# Mutating a minibinder against a response regulator receiver domain

The target was a response regulator receiver domain-containing protein from the Chryseobacterium group.

Target sequence: MAKRILIFDDDEAILDVLQLVLSGVGYDIVVSNTSNQVIKDVTDFLPDLILMDHHIPNIGGLEAVKLLREHDRFRNIPILYVSASNEIKKYKEHSGADDYIKKPFDIEYLEKKIARYLA

Starting binder sequence: DRKEFRKVIKALLRALYEAFREKFGRRNVQPLFEFRVSLKKLLENGEITVEDLLNRKKLEKIIEEHFPYLYPLIDDEVFDFFYKEFEEELKR

Folding the sequences together gives this model.
């Protein structure tokens, strides 16, 4: 069965390109453009990995990751934190995400990180 | 309509991705970001229209004028492949 990736980002260009590229390497991709239903989104899709944008609308990336880490069923899902900020390592640490990806990113680098956490 | 813009943009993006895979391999995807952003901007500014994109000759000219880094993809055989993929995506 294909590994499932849930992407939280409201940037249409990011979503369109990542859906196309990651599906092309064999992942099943689902997107959410808001953080207002994080637990429901994860419950509905059961992802193997989450990409969480820092600026995702509503509660935001920090609170979204905290909610997932507090949830017994979802606390161990790999989460890669995504931001253009030079402070992304600090944001990742504060949220409890497993790793981070700084924008703009190289797609090969992104694919390598995803594969590492899905191994 | 913003929804119609996104549908055509996604179809072109898919077709470009398939053309890149045919000629350049799947690792050369960075131009897809610039293409996606610039195409939406040109549509929103009125510099090009959805009707222009649906016309094969006009589409070829748009690529030459606005996306010069994509010019090698428009040799006759590659463009035929690209345009066929675009048409198929629009039917979905």
């Amino acid at each position: 069965m294909a590994k499932r990736i849930l992407i939280f980002d409201d940037d249409e260009a990011i979503l369109d390109v990542l859906q196309l590229v990651l599906s092309g390497v064999g992942y099943d991709i689902v997107v959410s453009n808001t953080s207002n239903q994080v637990i429901k989104d994860v419950t509905d899709f059961l992802p193997d990995l989450i990409l969480m944008d820092h600026h995702i609308p509503n509660i935001g990336g920090l609170e979204a990751v905290k909610l997932l880490r507090e949830h017994d069923r979802f606390r161990n899902i790999p989460i890669l934190y995504v931001s253009a900020s030079n402070e992304i390592k600090k944001y990742k640490e504060h949220s409890g995400a497993d790793d981070y990806i700084k924008k703009p990113f190289d797609i090969e680098y992104l694919e390598k990180k995803i594969a590492r956490y899905l191994a | 309509d913003r929804k119609e813009f996104r549908k055509v943009i996604k179809a072109l993006l898919r077709a470009l991705y398939e053309a890149f895979r045919e000629k350049f391999g799947r690792r050369n995807v960075q131009p897809l970001f610039e293409f996606r952003v610039s195409l939406k901007k040109l549509l929103e500014n009125g510099e090009i229209t959805v009707e222009d994109l649906l016309n094969r000759k006009k589409l070829e000219k748009i690529i030459e004028e606005h996306f010069p880094y994509l010019y090698p993809l428009i040799d006759d055989e590659v463009f035929d492949f690209f345009y066929k993929e675009f048409e198929e995506e629009l039917k979905r």

All structures and outcomes described here were computational predictions, not measurements.

## Step 1: Arg36→Lys

With Arg36→Lys, in the binder's second helix, the modelled interface deteriorated sharply. Arginine had lain against the target's Glu12, Ala13 and Asp16, forming salt bridges with both acids. The lysine variant could not be placed reliably on the target, which suggested that positive charge alone could not replace arginine's broad guanidinium group.

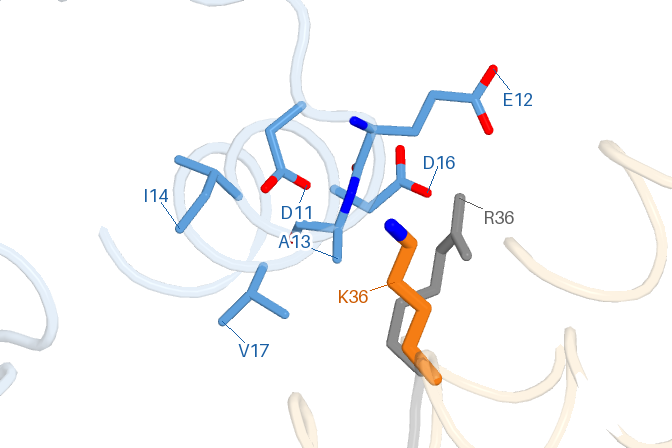
Arg36→Lys overlaid on the earlier pose near target Glu12, Ala13 and Asp16, with the old side chain gray, the new one orange and target residues blue. These views use one predicted model apiece and draw its polar contacts as dashes; the description keeps to bonds found in a majority of the models.

## Step 2: Arg26→Asn + Arg27→Pro + Phe33→Arg

Arg26→Asn + Arg27→Pro + Phe33→Arg was predicted to improve binding and became the running best. Both loop arginines gave up salt bridges to the target's Glu111. Asn26 instead met target Glu108, while Pro27 made a backbone-to-backbone hydrogen bond with target Ile107. In the second helix, Phe33 had covered target Ile14 and Val17; Arg33 kept the Ile14 contact, added Ala13 and paired with Asp11.

The pose shifted, and the binder's Asn28 gained hydrogen bonds to target Asp106 and the Phe105 backbone, although binder Arg6 and Lys10 lost their contacts with target Asp16. No single mutation could be given the credit.

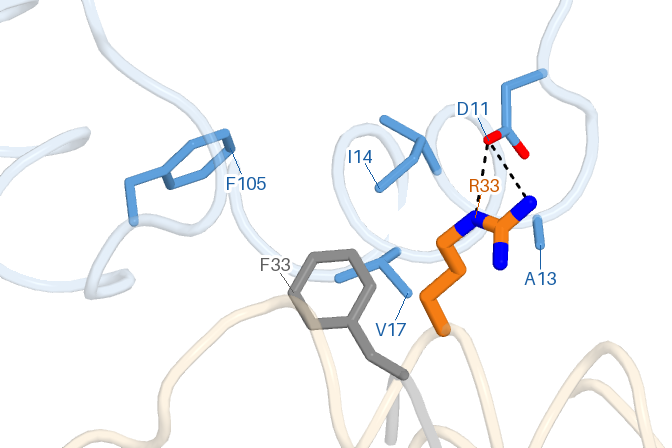
Phe33→Arg beside target Asp11, Ala13, Ile14 and Val17.

## Step 3: Tyr17→Asp

Tyr17→Asp, in the first helix, was computed to be highly unfavorable. The tyrosine ring had rested on the target's Leu20, Val21 and Ile107, and with aspartate no dependable binding mode emerged. A short, charged side chain was probably a poor partner for this hydrophobic patch.

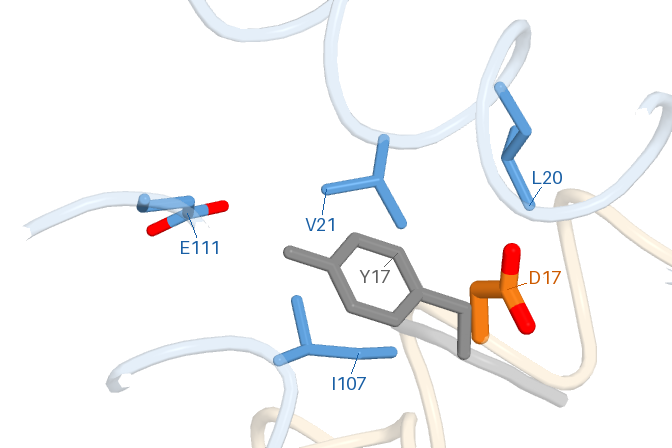
Tyr17→Asp overlaid on the earlier pose near target Leu20, Val21 and Ile107.

## Step 4: Asn28→Thr

The loop mutation Asn28→Thr was expected to reduce affinity greatly. Threonine still touched the target's Asp106, but lacked asparagine's hydrogen bonds to that residue and to the Phe105 backbone. The binder's Val29 also lost contact with target Pro104, so the amide may have helped to seat its neighbor.

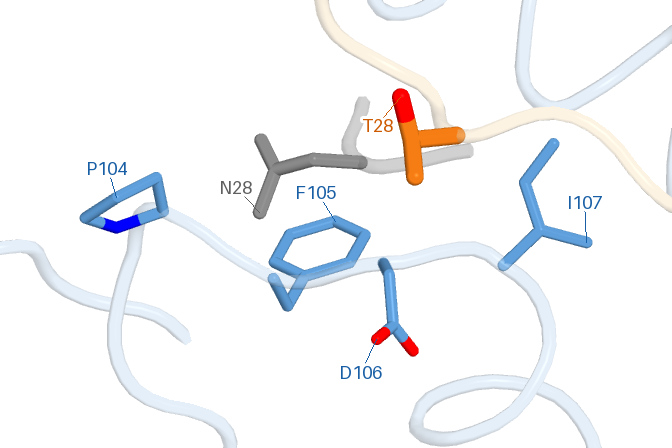
Asn28→Thr beside target Pro104, Phe105, Asp106 and Ile107.

## Step 5: Asn28→Ser

Asn28→Ser was predicted to impair binding. Serine only grazed target residues 105 to 107 and made neither of asparagine's hydrogen bonds. Binder Val29 traded target Pro104 for Ile107. A small hydroxyl apparently could not stand in for the amide.

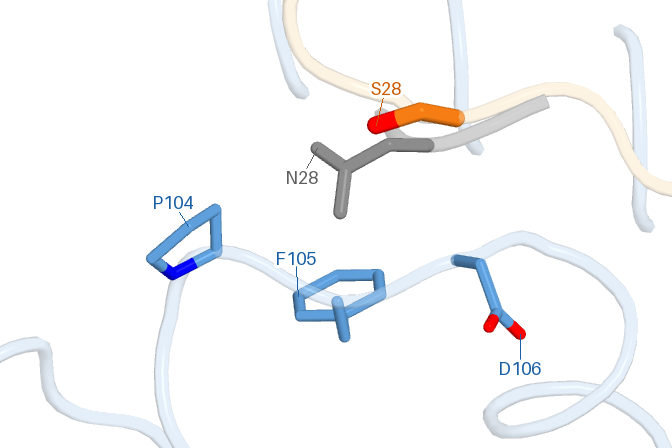
Asn28→Ser beside target Pro104, Phe105 and Asp106.

## Step 6: Tyr17→Phe

Tyr17→Phe left the modelled interface about as good as before and was not carried forward. Phenylalanine covered the same target residues, Leu20, Val21 and Ile107. Together with the aspartate result, this implied that the ring mattered and the hydroxyl added little.

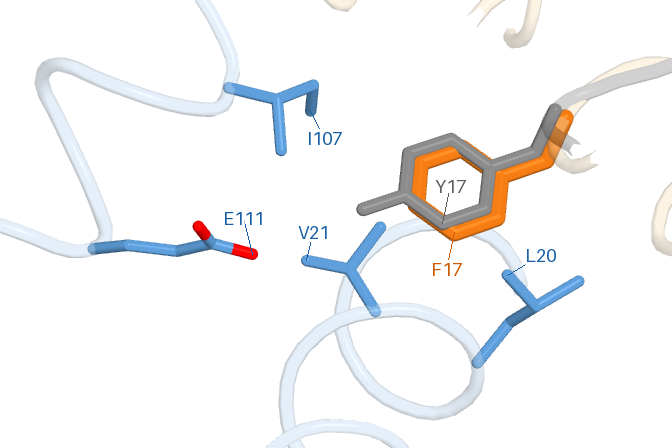
Tyr17→Phe against target Leu20, Val21 and Ile107.

## Step 7: Leu13→Tyr + Arg36→Asn + Val37→Glu

Leu13→Tyr + Arg36→Asn + Val37→Glu was predicted to diminish binding severely. Leu13, in the first helix, had contacted the target's Asp16 and Val17. In the second helix, Arg36 had bridged target Glu12 and Asp16, and Val37 had just brushed Ala13. The variant's placement was uncertain. Crowding, lost salt bridges and a new negative charge near an acidic surface were all plausible causes, but could not be separated.

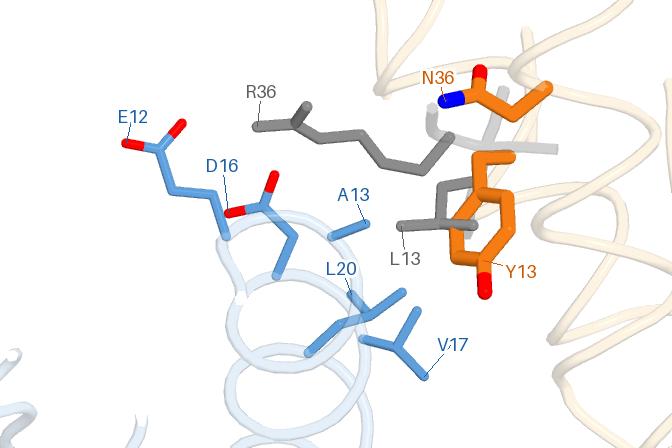
Leu13→Tyr + Arg36→Asn near target Glu12, Ala13, Asp16, Val17 and Leu20.

## Step 8: Arg36→Lys

Made this time on the design from step 2, Arg36→Lys was computed to be strongly unfavorable. Lysine kept the contact with target Ala13 and the salt bridge to Asp16, but lost the one to Glu12. The binder's Lys40 also let go of that glutamate. Arginine's ability to span both acids seemed to be the difference.

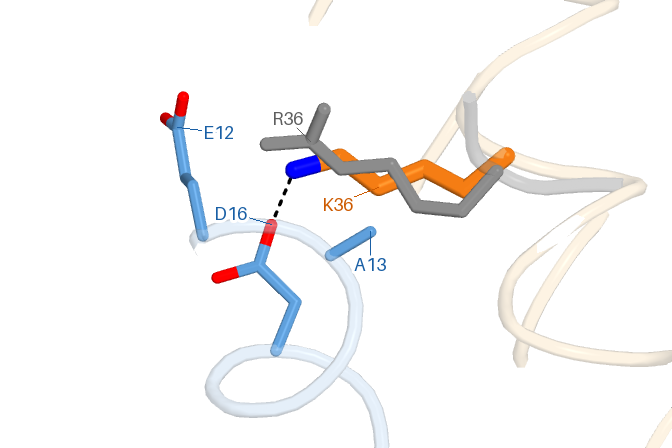
Arg36→Lys beside target Glu12, Ala13 and Asp16.

## Step 9: Arg14→Ser

After Arg14→Ser, in the first helix, the modelled interface deteriorated markedly. Arginine had lain along the target's Leu20, which serine scarcely reached. Farther away, binder Asn28 lost both hydrogen bonds and Val29 moved from target Pro104 to Ile107. The long side chain may have steadied the whole pose.

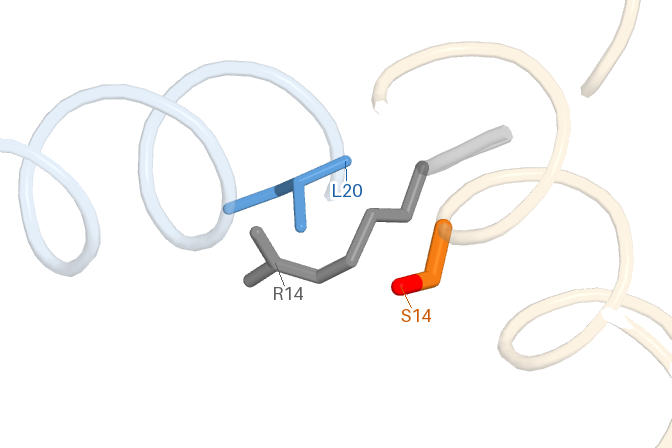
Arg14→Ser beside target Leu20.

## Step 10: Asn28→His

Asn28→His was expected to reduce affinity. Histidine touched the target's Asp106 without reproducing either hydrogen bond, and binder Val29 again left target Pro104. A new hydrogen bond from binder Asn26 to the target's Ile107 backbone did not compensate. The site seemed to need asparagine's geometry as well as its polarity.

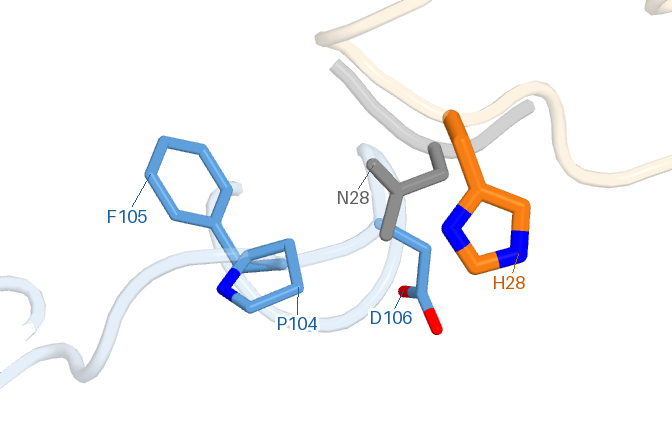
Asn28→His beside target Pro104, Phe105 and Asp106.

## Step 11: Lys10→His

Lys10→His, in the first helix, was predicted to impair binding heavily. Lysine had no persistent contact with the target in the running best, yet the histidine variant gave no trustworthy arrangement of the complex. The contacts did not explain this result.

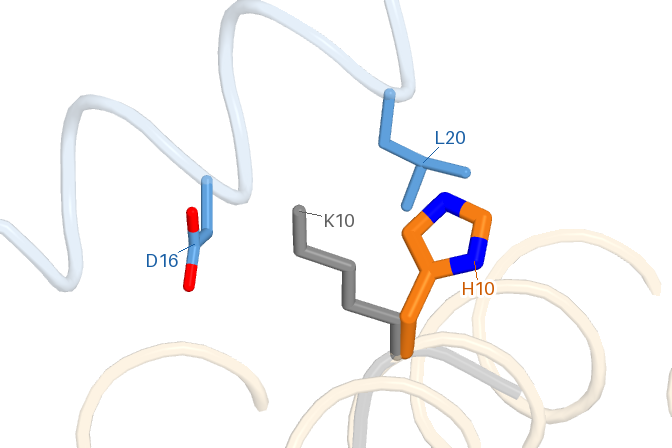
Lys10→His overlaid on the earlier pose near target Asp16 and Leu20.

## Step 12: Arg36→Gln

Arg36→Gln was computed to be very unfavorable. Glutamine touched the target's Ala13 and hydrogen-bonded to Asp16, but being neutral it could replace neither salt bridge. The binder's Arg6 engaged both target Glu12 and Asp16, while binder Pro27 and Asn28 lost their hydrogen bonds to the target. Arg36 thus appeared to support contacts well beyond its own.

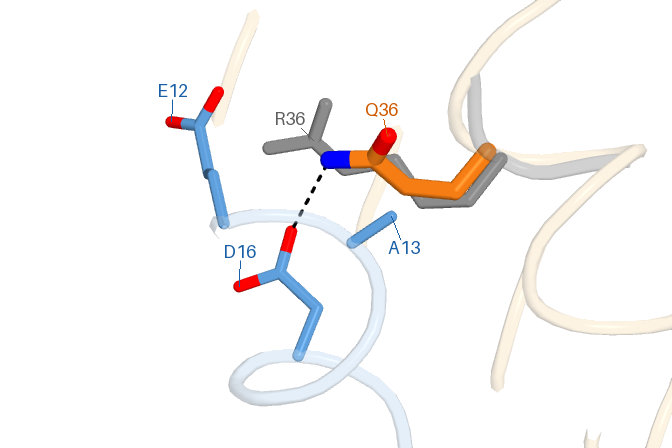
Arg36→Gln beside target Glu12, Ala13 and Asp16.

## Step 13: Lys10→Met

Lys10→Met was predicted to boost binding and became the running best. Where lysine had made no lasting contact, methionine settled against the target's Asp16 and Leu20, and binder Arg6 regained its salt bridge to Asp16. A flexible, nonpolar chain may have fitted the edge of the hydrophobic patch better than charged lysine or the rigid histidine ring.

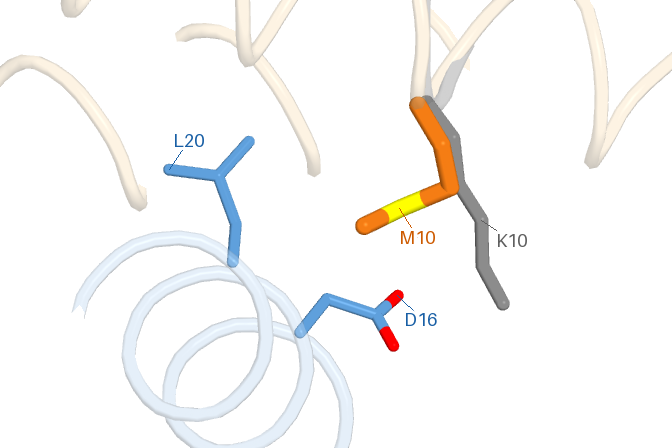
Lys10→Met against target Asp16 and Leu20.

## Step 14: Leu13→Met

Leu13→Met was expected to reduce affinity drastically. Leucine had sat against the target's Asp16, Val17 and Leu20, and with methionine the binder found no convincing position. Since both residues are hydrophobic, leucine's compact, branched shape was probably what this site required.

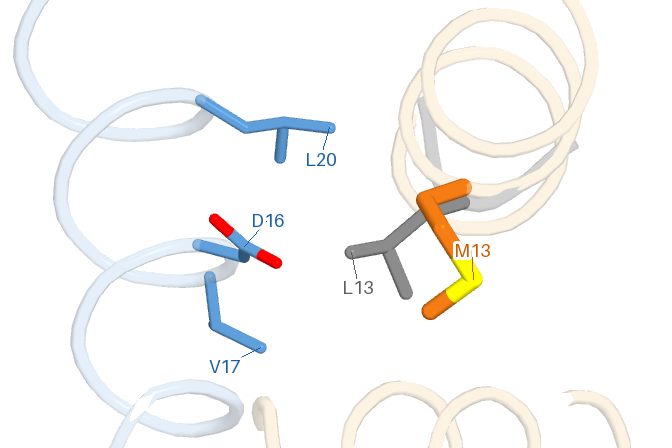
Leu13→Met overlaid on the earlier pose near target Asp16, Val17 and Leu20.

## Step 15: Arg92→Lys

Arg92→Lys was computed to be essentially neutral, and the running best kept its arginine. Neither side chain at the binder's C-terminus made regular contact with the target, and the charge was unchanged.

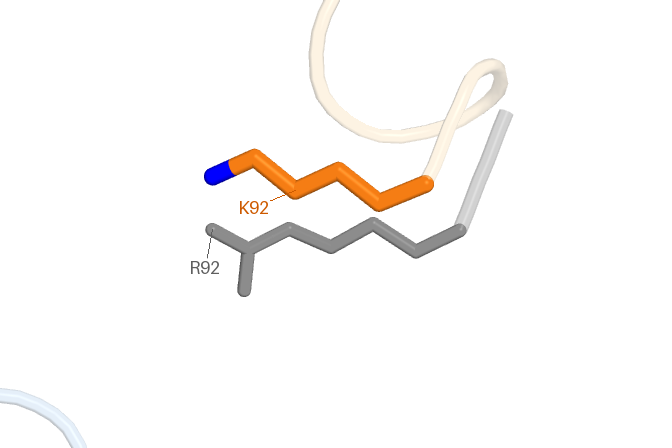
Arg92→Lys, with no target residue close enough to be drawn.

## Step 16: Gln30→Tyr

The modelled interface deteriorated badly with Gln30→Tyr, in the second helix. Glutamine had only skimmed the target's Pro104, and the tyrosine variant could not be positioned with confidence. The bulky ring may have lacked room, although so slight a contact explained little.

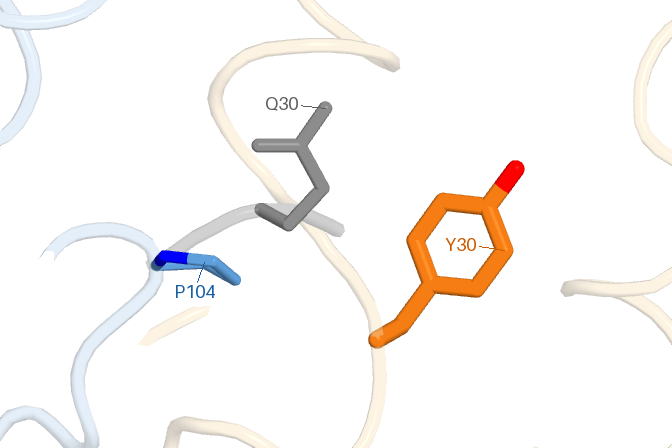
Gln30→Tyr overlaid on the earlier pose near target Pro104.

## Step 17: Val29→Ile

Val29→Ile, early in the second helix, was expected to enhance affinity and became the running best. Valine had nestled among the target's Ile14, Val17, Pro104 and Phe105, with a backbone-to-backbone hydrogen bond to Phe105. Isoleucine kept all of this and also reached target Leu18 and Ile107. Its extra carbon probably filled the hydrophobic pocket more completely while preserving the β-branched shape.

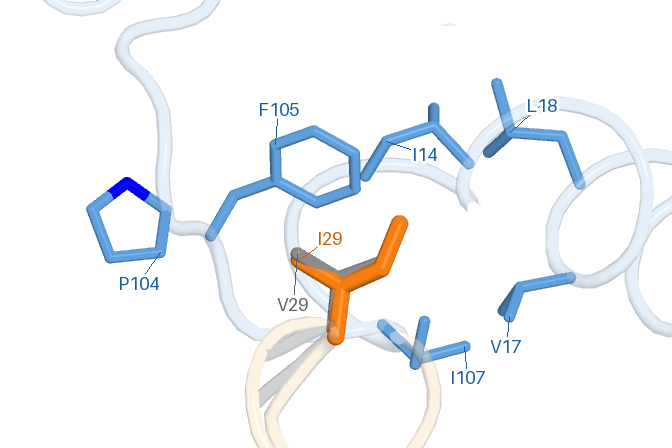
Val29→Ile among target Ile14, Val17, Leu18, Pro104, Phe105 and Ile107.

## Step 18: Arg33→Leu

Arg33→Leu was predicted to diminish binding substantially. Leucine retained the contacts with target Ala13 and Ile14 and added Val17, but gave up the salt bridge to Asp11. Binder Asn26 also lost its contact with target Asp106 and its hydrogen bond to the Glu108 backbone. Here the charge pair seemed to be worth more than extra hydrophobic contact.

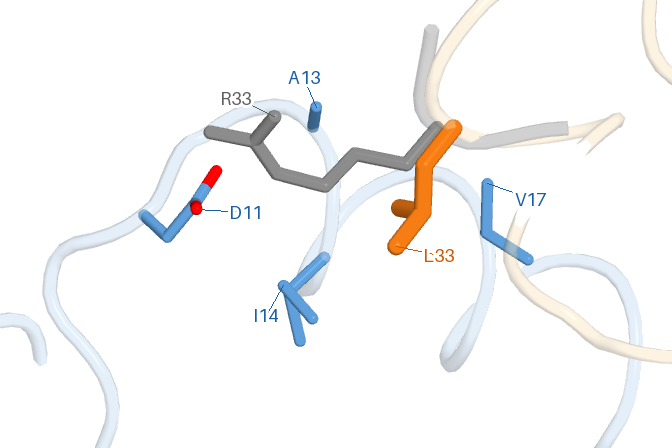
Arg33→Leu beside target Asp11, Ala13, Ile14 and Val17.

## Step 19: Asn28→Ile

Asn28→Ile was computed to be unfavorable. Isoleucine leaned on the target's Asp106, but its side chain could form no hydrogen bonds, and binder Ile29 lost contact with target Ile14 and Pro104. As with the other replacements here, losing the amide appeared to unsettle the adjacent residue in its pocket.

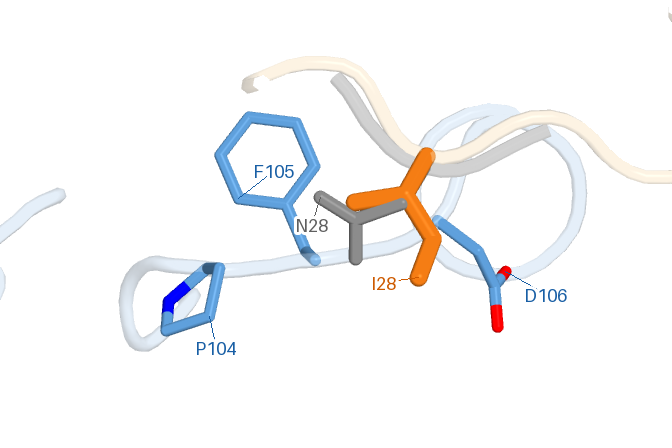
Asn28→Ile beside target Pro104, Phe105 and Asp106.

## The final design

The best design overall came from step 17 and carried Lys10→Met + Arg26→Asn + Arg27→Pro + Val29→Ile + Phe33→Arg. It was predicted to bind far better than the starting design, with a confidently modelled interface.

Final binder sequence: DRKEFRKVIMALLRALYEAFREKFGNPNIQPLREFRVSLKKLLENGEITVEDLLNRKKLEKIIEEHFPYLYPLIDDEVFDFFYKEFEEELKR

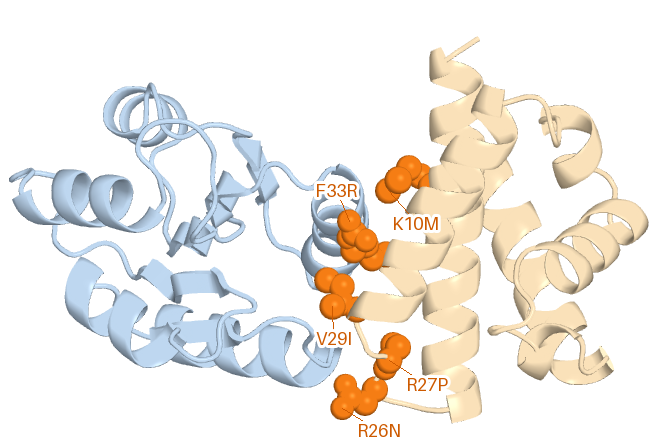
The final complex, with the target pale blue, the binder pale orange and side chains that differ from the start shown as orange spheres.

## What this target wants from a binder

The predictions favored close-fitting nonpolar side chains over the target's hydrophobic surface. On the binder, that meant isoleucine at 29 for the pocket between target Ile14, Val17, Leu18 and Phe105, leucine at 13, and either tyrosine or phenylalanine at 17. Methionine at 10 and the long arginine at 14 helped to cover target Leu20.

At the target's acidic edge, they favored arginine at binder position 36, spanning Glu12 and Asp16, and at 33, paired with Asp11. Binder Arg6 and Lys40 added further salt bridges. Along target residues 105 to 108, they favored hydrogen bonding, notably from binder Asn28, which outperformed all four replacements. Binder Asn26 and Pro27 also bonded to the target backbone there, though they were never tested separately.

The predictions argued against removing the charge at binder positions 33 or 36, shortening 14, placing aspartate at 17, or introducing histidine at 10 or tyrosine at 30. Even the conservative Arg36→Lys and Leu13→Met carried large computed penalties, suggesting that this target demands the right shape as well as the right chemistry.